# Reading a Binding Site Through Single Mutations

What should a binder do with an arginine that shares its surface with prolines, alanines and a tyrosine? The arginine is long, charged and able to form several kinds of contact at once, which makes it the most distinctive residue of this site. It belongs to a YCII-related domain-containing protein from the Terrabacteria group, and the binder facing it is a helical minibinder of 86 residues.

Target sequence: MKYALLIYAAPGTSPLPDAELGEAWVAYGRSAKQAGILLGAEQLAGADTATSVRVRGGERLLTDGPFLETKEHLLGFFLIDVPDLDTALEWAARMPNTAYGVTEVRAVRTGTRWQAALA

Starting binder sequence: STLKEKLLNVVRLKLRARSEEELKKLESKYTMEELKEIARYAINLIESEKMKKAFFEAVKKAKNKRQLIITAVHAYQYYINELLAQ

A model of the two together, with the target as the first chain:
Amino acid sequence: MKYALLIYAAPGTSPLPDAELGEAWVAYGRSAKQAGILLGAEQLAGADTATSVRVRGGERLLTDGPFLETKEHLLGFFLIDVPDLDTALEWAARMPNTAYGVTEVRAVRTGTRWQAALA
Amino acid sequence: STLKEKLLNVVRLKLRARSEEELKKLESKYTMEELKEIARYAINLIESEKMKKAFFEAVKKAKNKRQLIITAVHAYQYYINELLAQ
């Protein structure tokens, strides 16, 4: 089953400097790759670079910043293939950010009509 | 209980905590000095000397129990990931 692991933390809450925090994420990513469960992972640019888009009355409306102003920002994600939710939660618990932030675990829907149309 | 047992208890309780109240209850179980010892124990499990140095600096800079607990958990997570990546 596929799960999205959505990575959240507030800026500057890790006890590690950026370079060593990066090394912690490399170690996590390598462990996931070695276990054969990694489908993909991306680190996002800072939330201050986000642009939100709406269309209202035929007009494209652009807003600088993330859609929601929150203390903890979306930093990135992993997509994993594991047997069940309990296994996905175990992988989430090894993510560095769970020491000072939070990871949201969400199952990926499968067998959808648009997924079949885009294959 | 051993430093290993204390570390595992800190990791379990930190990651299972659902509220600020539960985190404060965890903090009340240990002194600042005990949490420094627990964090140092976790850091010493790590193979990477660069990462050990960074985590030891985090212990040195920590100003409260919360920061020491976070550091201990983070170091333990790194150790597990380092081990599993071999």

The arginine is Arg94 of the target. Around it lie the small or greasy residues Pro15, Leu16, Ala24, Ala27, Ala99 and Tyr100, the acidic pair Glu20 and Glu23, and a second arginine, Arg30. The binder covers them mostly with its helices 4 and 5, helped by helix 1.

The structures are models, and each change in binding is a computed prediction that no experiment has tested. Each mutant below is compared with the best design so far, which at first is the starting design.

## A85S

Ala85, near the end of the binder's helix 5, rests against the target's Arg30 and Ser31. The mutation adds one small polar group. True or false: A85S would boost the binder's predicted affinity for the target.

Result: False; predicted affinity stays level, and Ala85 is kept. Ser85 touches the same two residues. Serine is barely larger than alanine, so probably little changes.

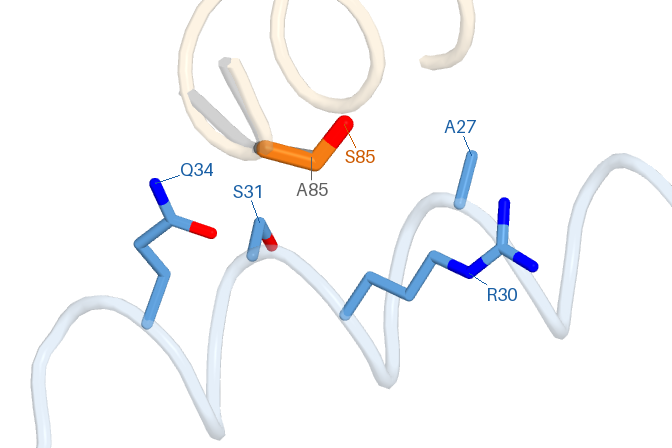
Close-up of A85S, with the old side chain in gray, the new one in orange and the target's Ala27, Arg30, Ser31 and Gln34 in blue. Each close-up shows one of several predicted models, with close polar atoms joined by dashes; some don't hold up in repeat predictions, and the text doesn't count them.

## H74W

His74, in the middle of helix 5, lies against the target's Leu16 and Pro96. Tryptophan is larger and greasier. Does H74W leave the predicted affinity of the binder intact?

Result: No, predicted affinity drops, and His74 stays. Yet Trp74 touches more of the target, reaching Pro15, Leu21, Ala24, Ala99 and Tyr100 as well. Meanwhile the binder's Leu15 loses Thr98, Val73 loses Ala99, and Gln77 loses its hydrogen bond to the backbone of Met95. The likely reason is bulk: the large ring seems to gain its contacts at its neighbors' expense.

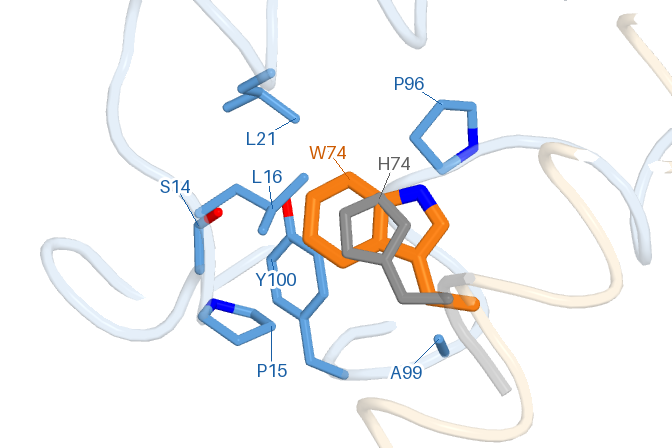
Close-up of H74W with the target's Ser14, Pro15, Leu16, Leu21, Pro96, Ala99 and Tyr100.

## A85Y

Back to Ala85, beside the target's Arg30 and Ser31, this time with a large aromatic ring. Say we engineer A85Y into the binder. Gain, loss, or no real change in predicted binding?

Result: Loss, by the prediction, so Ala85 remains. Tyr85 still lies against Arg30 but no longer touches Ser31. Serine was tolerated here, so size is the likely problem.

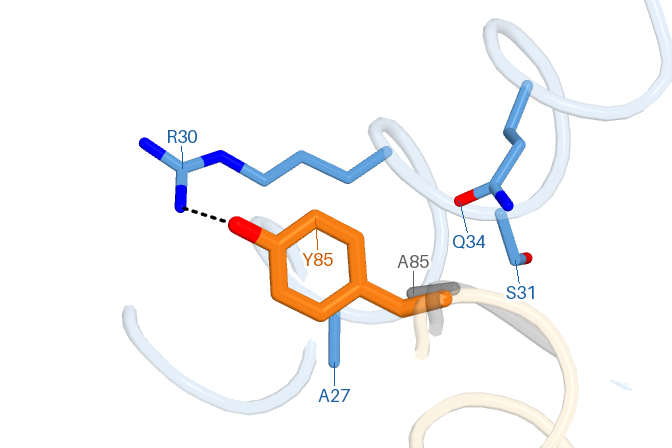
Close-up of A85Y with the target's Ala27, Arg30, Ser31 and Gln34.

## Q77E

Gln77 of helix 5 is a busy residue. Its side chain hydrogen-bonds to the backbone of the target's Ala93 and Met95 and to Thr98, and it also lies against Arg94. Glutamate has nearly the same shape but carries a negative charge. Does Q77E make the modelled binder–target association less stable?

Result: Yes, the association is predicted to become less stable, and Gln77 is retained. Glu77 keeps only the hydrogen bond to Thr98, and Ile70 of the binder loses Tyr100. With size almost unchanged, the swap of a neutral amide for a charged acid is the probable cause.

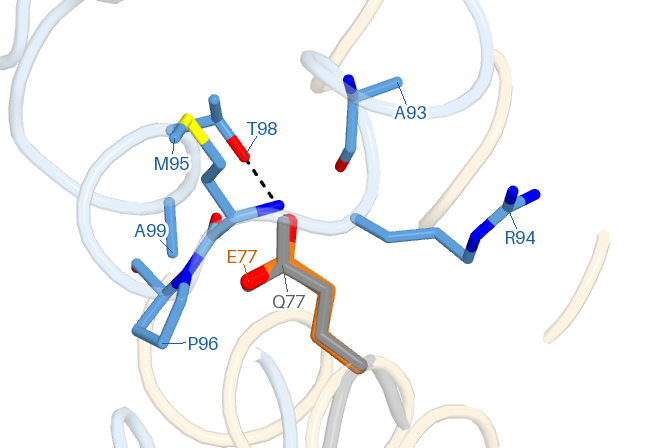
Close-up of Q77E with the target's Ala93, Arg94, Met95, Pro96, Thr98 and Ala99.

## N81K

One helical turn further on, Asn81 touches the target's Ala27 and Tyr28, and its side chain hydrogen-bonds to Ser31 and to the backbone of Arg94. Lysine is longer and positively charged. Rank N81K against the best design so far: which is predicted to bind the target more strongly?

Result: The reference is predicted to bind far more strongly, so Asn81 stays. The model gives no reliable placement for Lys81, so its contacts cannot be described. A positive charge near Arg94 is a plausible source of trouble, but only an inference.

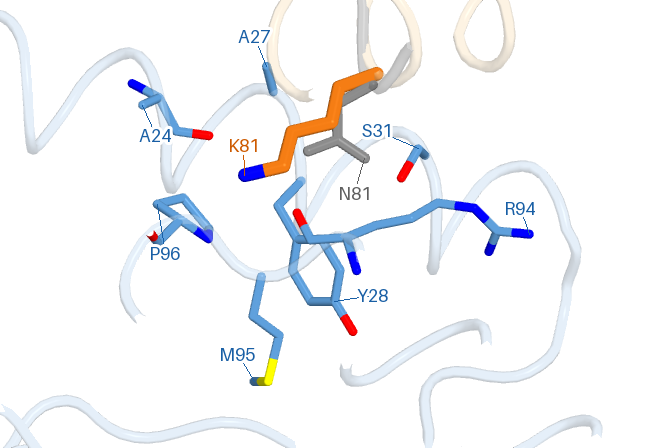
Close-up of N81K, laid onto the earlier design's pose, with the target's Ala24, Ala27, Tyr28, Ser31, Arg94, Met95 and Pro96.

## N81D

Now the opposite charge at the same place. Asn81 has the contacts just described, and aspartate is almost identical in size. True or false: N81D would boost the binder's predicted affinity for the target.

Result: False; predicted affinity goes down sharply, and Asn81 is kept. Asp81 does form a salt bridge with Arg94 and holds on to Ala27, Tyr28 and Ser31. But the hydrogen bond to the backbone of Arg94 is gone, and the binder's Leu15, Leu84 and Ala85 each lose a contact. The new salt bridge evidently does not make up for the change; the lost backbone bond may be part of the reason.

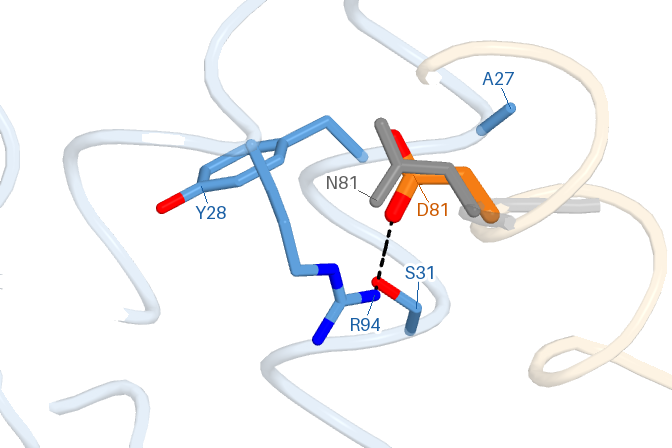
Close-up of N81D with the target's Ala27, Tyr28, Ser31 and Arg94.

## I70V

Ile70, near the start of helix 5, lies against the target's Pro15, Ala99 and Tyr100. Valine is the same kind of side chain, one carbon shorter. Does I70V leave the predicted affinity of the binder intact?

Result: Yes, predicted affinity is intact, and Ile70 is carried on. Val70 touches the same three residues, so the lost carbon probably matters little.

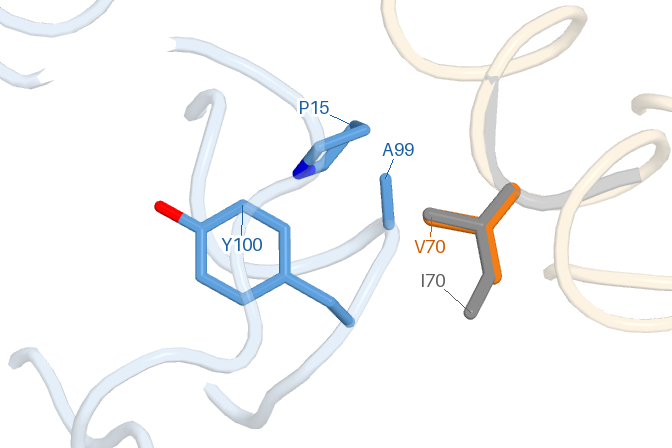
Close-up of I70V with the target's Pro15, Ala99 and Tyr100.

## T71I

Next door, Thr71 only grazes the target's Pro15. Isoleucine offers more greasy surface. Say we engineer T71I into the binder. Gain, loss, or no real change in predicted binding?

Result: No real change is predicted, and Thr71 stays. Ile71 does settle against Pro15, while Asn81 loses its hydrogen bond to Ser31. One modest contact gained and one lost may roughly cancel.

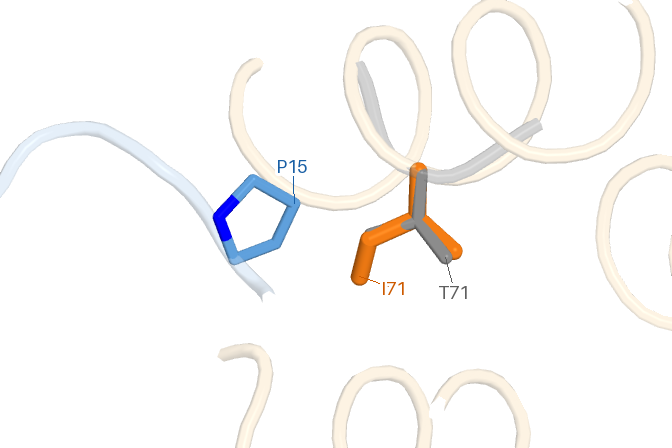
Close-up of T71I with the target's Pro15.

## L84E

Leu84, close to the end of helix 5, lies against the target's Arg94. The mutation replaces a greasy side chain with an acidic one. Does L84E make the modelled binder–target association less stable?

Result: No, the association is predicted to become more stable. L84E is carried forward, and this mutant is now the best design so far. Glu84 forms a salt bridge with Arg94. Asn81 gains a hydrogen bond to the Arg94 side chain and gives up the one to Ser31. Opposite charges attract, which may explain the gain, though losing the leucine could matter as well.

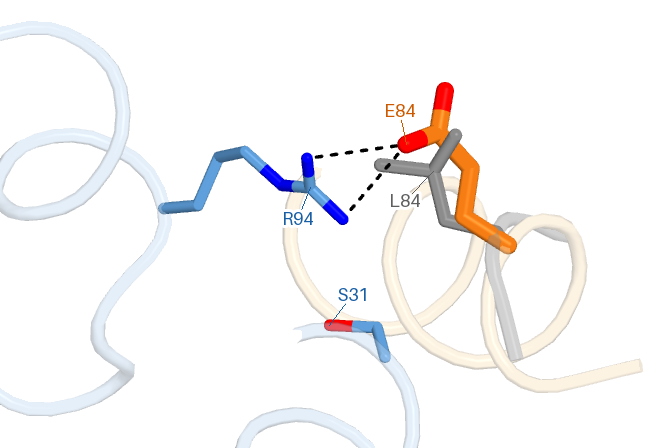
Close-up of L84E with the target's Ser31 and Arg94.

## N81A

In the new best design, Asn81 touches Ala27 and Tyr28 and hydrogen-bonds to both the backbone and the side chain of Arg94. Alanine can make neither of those side-chain bonds. Rank N81A against the best design so far: which is predicted to bind the target more strongly?

Result: The reference is predicted to bind more strongly, so Asn81 stays. Ala81 reaches only Ala27, and the binder's Ile80 loses Arg94. The missing hydrogen bonds are the likely reason.

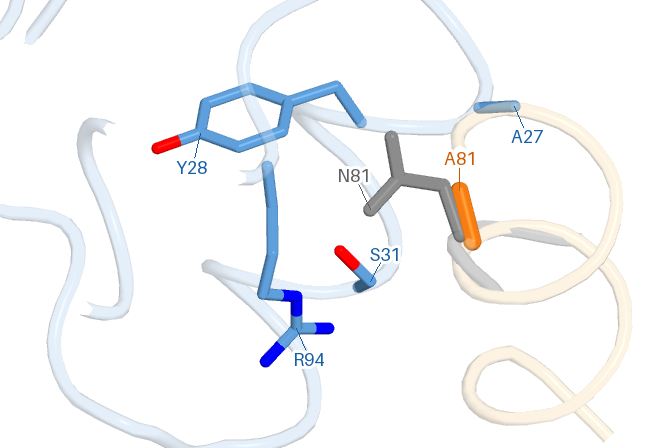
Close-up of N81A with the target's Ala27, Tyr28, Ser31 and Arg94.

## Q77K

Gln77 still bonds to the backbone of Ala93 and Met95 and to Thr98, and still lies against Arg94. Lysine brings length and a positive charge. True or false: Q77K would boost the binder's predicted affinity for the target.

Result: False; predicted affinity goes down, and Gln77 is kept. Lys77 retains the bonds to Ala93 and Thr98 and touches Ala99, but it loses Met95 and Arg94, while Leu15 loses Thr98. Like charges repel, so Arg94 is probably a poor neighbor for lysine.

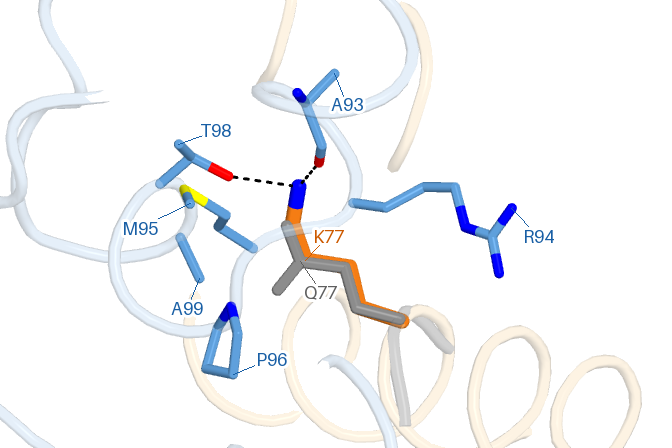
Close-up of Q77K with the target's Ala93, Arg94, Met95, Pro96, Thr98 and Ala99.

## E82M

Glu82 of helix 5 has only a marginal contact with the target's Ala27. Methionine is greasy and flexible. Does E82M leave the predicted affinity of the binder intact?

Result: Yes, predicted affinity is intact, and Glu82 stays. Met82 lies against Ala27, and His74 picks up Pro15 and Tyr100. The contacts do not show why these additions bring no predicted gain.

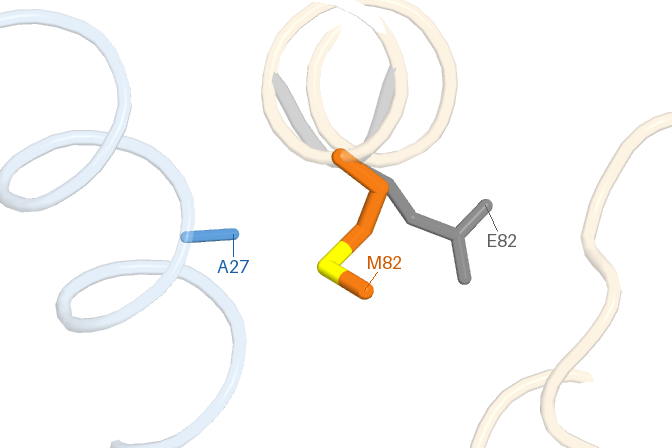
Close-up of E82M with the target's Ala27.

## Q77D

Gln77 once more, with its bonds to Ala93, Met95 and Thr98 and its contact with Arg94. Aspartate is both shorter and negatively charged. Say we engineer Q77D into the binder. Gain, loss, or no real change in predicted binding?

Result: Loss, and a large one by the prediction; Gln77 remains. Asp77 scarcely reaches any of its former partners. His74 gains Pro15, but Leu15 loses Thr98. Aspartate shares glutamate's charge and is shorter too, so lost reach probably adds to the harm.

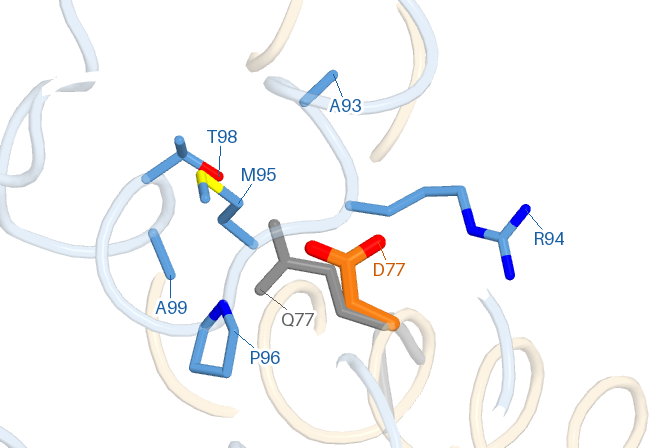
Close-up of Q77D with the target's Ala93, Arg94, Met95, Pro96, Thr98 and Ala99.

## K50R

On helix 4, Lys50 lies against the target's Glu20 and forms a salt bridge with Glu23. Arginine keeps the positive charge on a larger head group. Does K50R make the modelled binder–target association less stable?

Result: No, the association is predicted to become more stable. K50R joins L84E in the best design so far. Arg50 pairs with Glu20 instead of Glu23. Elsewhere, Leu15 gains Ala93, His74 gains Tyr100 and Tyr78 gains Glu23. Charge is conserved, so the benefit may come from arginine's broader head group or from these small shifts.

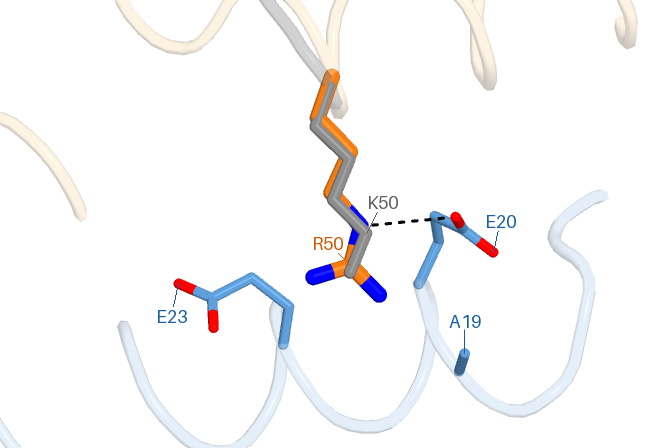
Close-up of K50R with the target's Ala19, Glu20 and Glu23.

## K14A

Lys14 of helix 1 hydrogen-bonds to the backbone of the target's Ala99. Alanine cuts the side chain back to a stub. Rank K14A against the best design so far: which is predicted to bind the target more strongly?

Result: Neither; the two are predicted to be equivalent, and Lys14 is kept. Ala14 has no lasting contact with the target, Leu15 loses Ala93 and His74 loses Tyr100. The lysine's hydrogen bond probably contributes little overall.

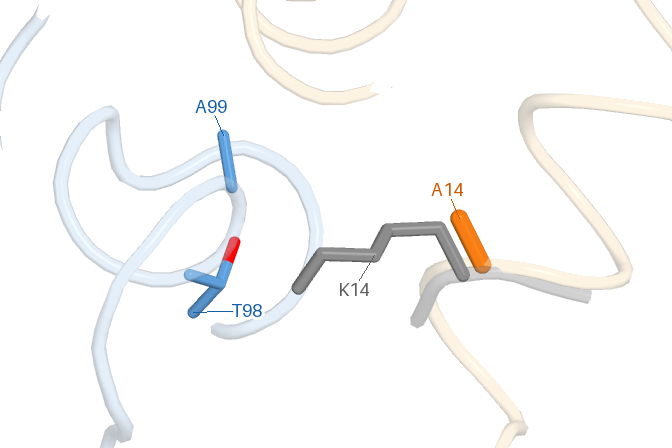
Close-up of K14A with the target's Thr98 and Ala99.

## N81D, on the current design

The surroundings have changed: Glu84 and Arg50 are in place, and Asn81 bonds to both the backbone and the side chain of Arg94. True or false: N81D would now boost the binder's predicted affinity for the target.

Result: False; predicted affinity again goes down sharply, and Asn81 stays. Asp81 forms a salt bridge with Arg94 and hydrogen-bonds to Ser31 through both its side chain and its own backbone. It loses the bond to the Arg94 backbone, while His74, Ile80 and Glu84 each lose a contact. Glu84 is a second acid close by, and crowding of like charges may add to the cost.

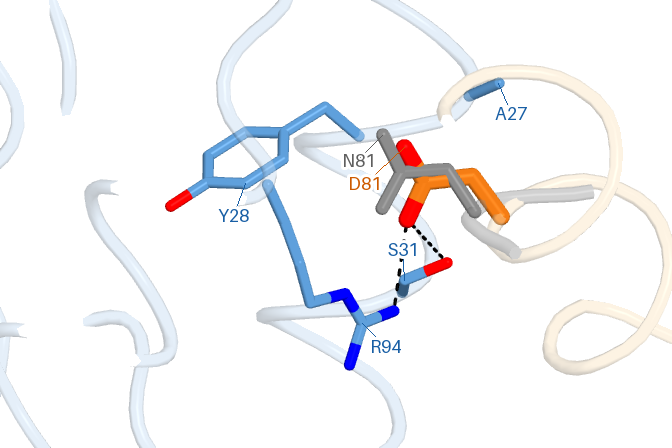
Close-up of N81D in the current design, with the target's Ala27, Tyr28, Ser31 and Arg94.

## E84A

Glu84, brought in earlier, now lies against Arg94 without a salt bridge in the model. Alanine removes both its charge and its length. Does E84A leave the predicted affinity of the binder intact?

Result: Yes, predicted affinity is intact, and Glu84 is kept. Ala84 only skims Ser31, Gln34 and Arg94. The acid therefore seems dispensable here, and the earlier gain may owe as much to removing leucine as to adding charge.

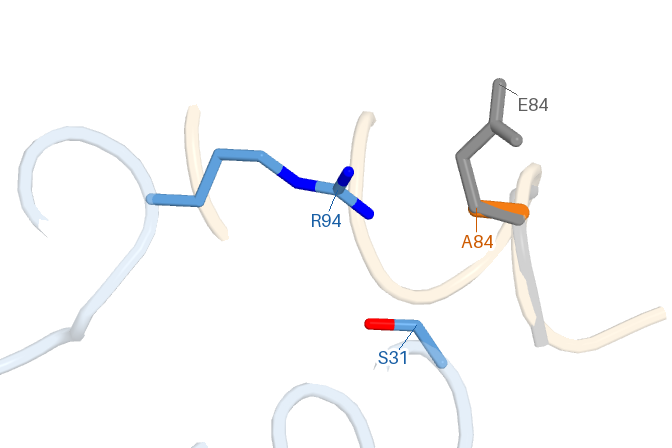
Close-up of E84A with the target's Ser31 and Arg94.

## A85R

Ala85 still rests against Arg30 and Ser31. Arginine is long and positively charged. Say we engineer A85R into the binder. Gain, loss, or no real change in predicted binding?

Result: Loss, by the prediction, so Ala85 remains. Arg85 sits against Arg30, a like charge, and loses Ser31; Glu84 also loses Arg94. Repulsion is a likely cause, with bulk a possible second.

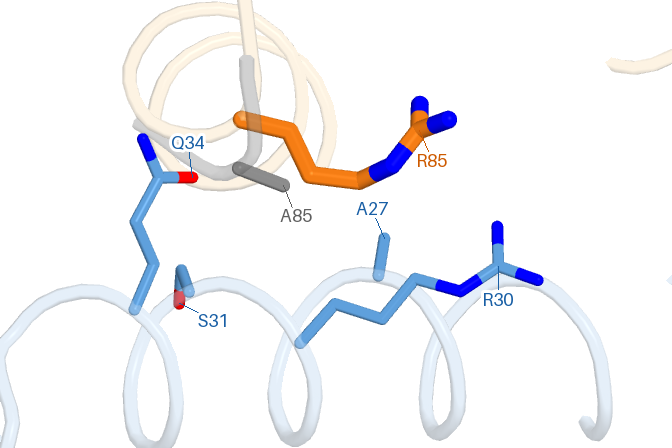
Close-up of A85R with the target's Ala27, Arg30, Ser31 and Gln34.

## The final design

The best design overall is the starting binder with L84E/K50R, and it is predicted to bind more strongly than the start.

Final binder sequence: STLKEKLLNVVRLKLRARSEEELKKLESKYTMEELKEIARYAINLIESERMKKAFFEAVKKAKNKRQLIITAVHAYQYYINELEAQ

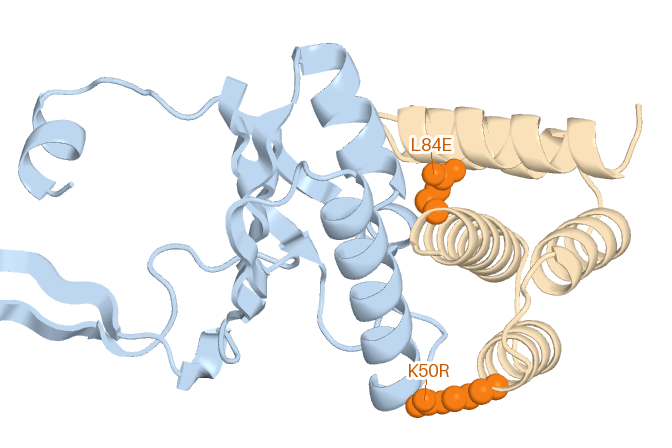
The whole final complex, with the target in pale blue, the binder in pale orange and the side chains that differ from the start as orange spheres.

## What this target wants from a binder

The predictions place the most sensitive part of the interface on helix 5, at Gln77 and Asn81. Both favor a neutral amide that can hydrogen-bond to the target's backbone around Ala93, Arg94 and Met95. At position 77, either charge is predicted to hurt, and a short acid hurts most. At position 81, aspartate is strongly disfavored despite its salt bridge with Arg94, so a new charge pair is no guarantee of a gain.

Position 85 favors a small side chain, alanine or serine, next to Arg30; a large ring or a positive charge is best avoided. Position 74 favors histidine over tryptophan, even though tryptophan touches more of the target. Position 50 favors a positive charge facing Glu20 and Glu23, with arginine ahead of lysine. Position 84 favors glutamate over leucine, but alanine does about as well as glutamate, so the value of the charge itself remains in doubt.

Other positions are forgiving. Valine serves as well as isoleucine at 70, and changes at 14, 71 and 82 make little predicted difference. For this target, the predictions favor protecting the amides first, keeping side chains small beside Arg30, and not counting on extra contacts alone to improve binding.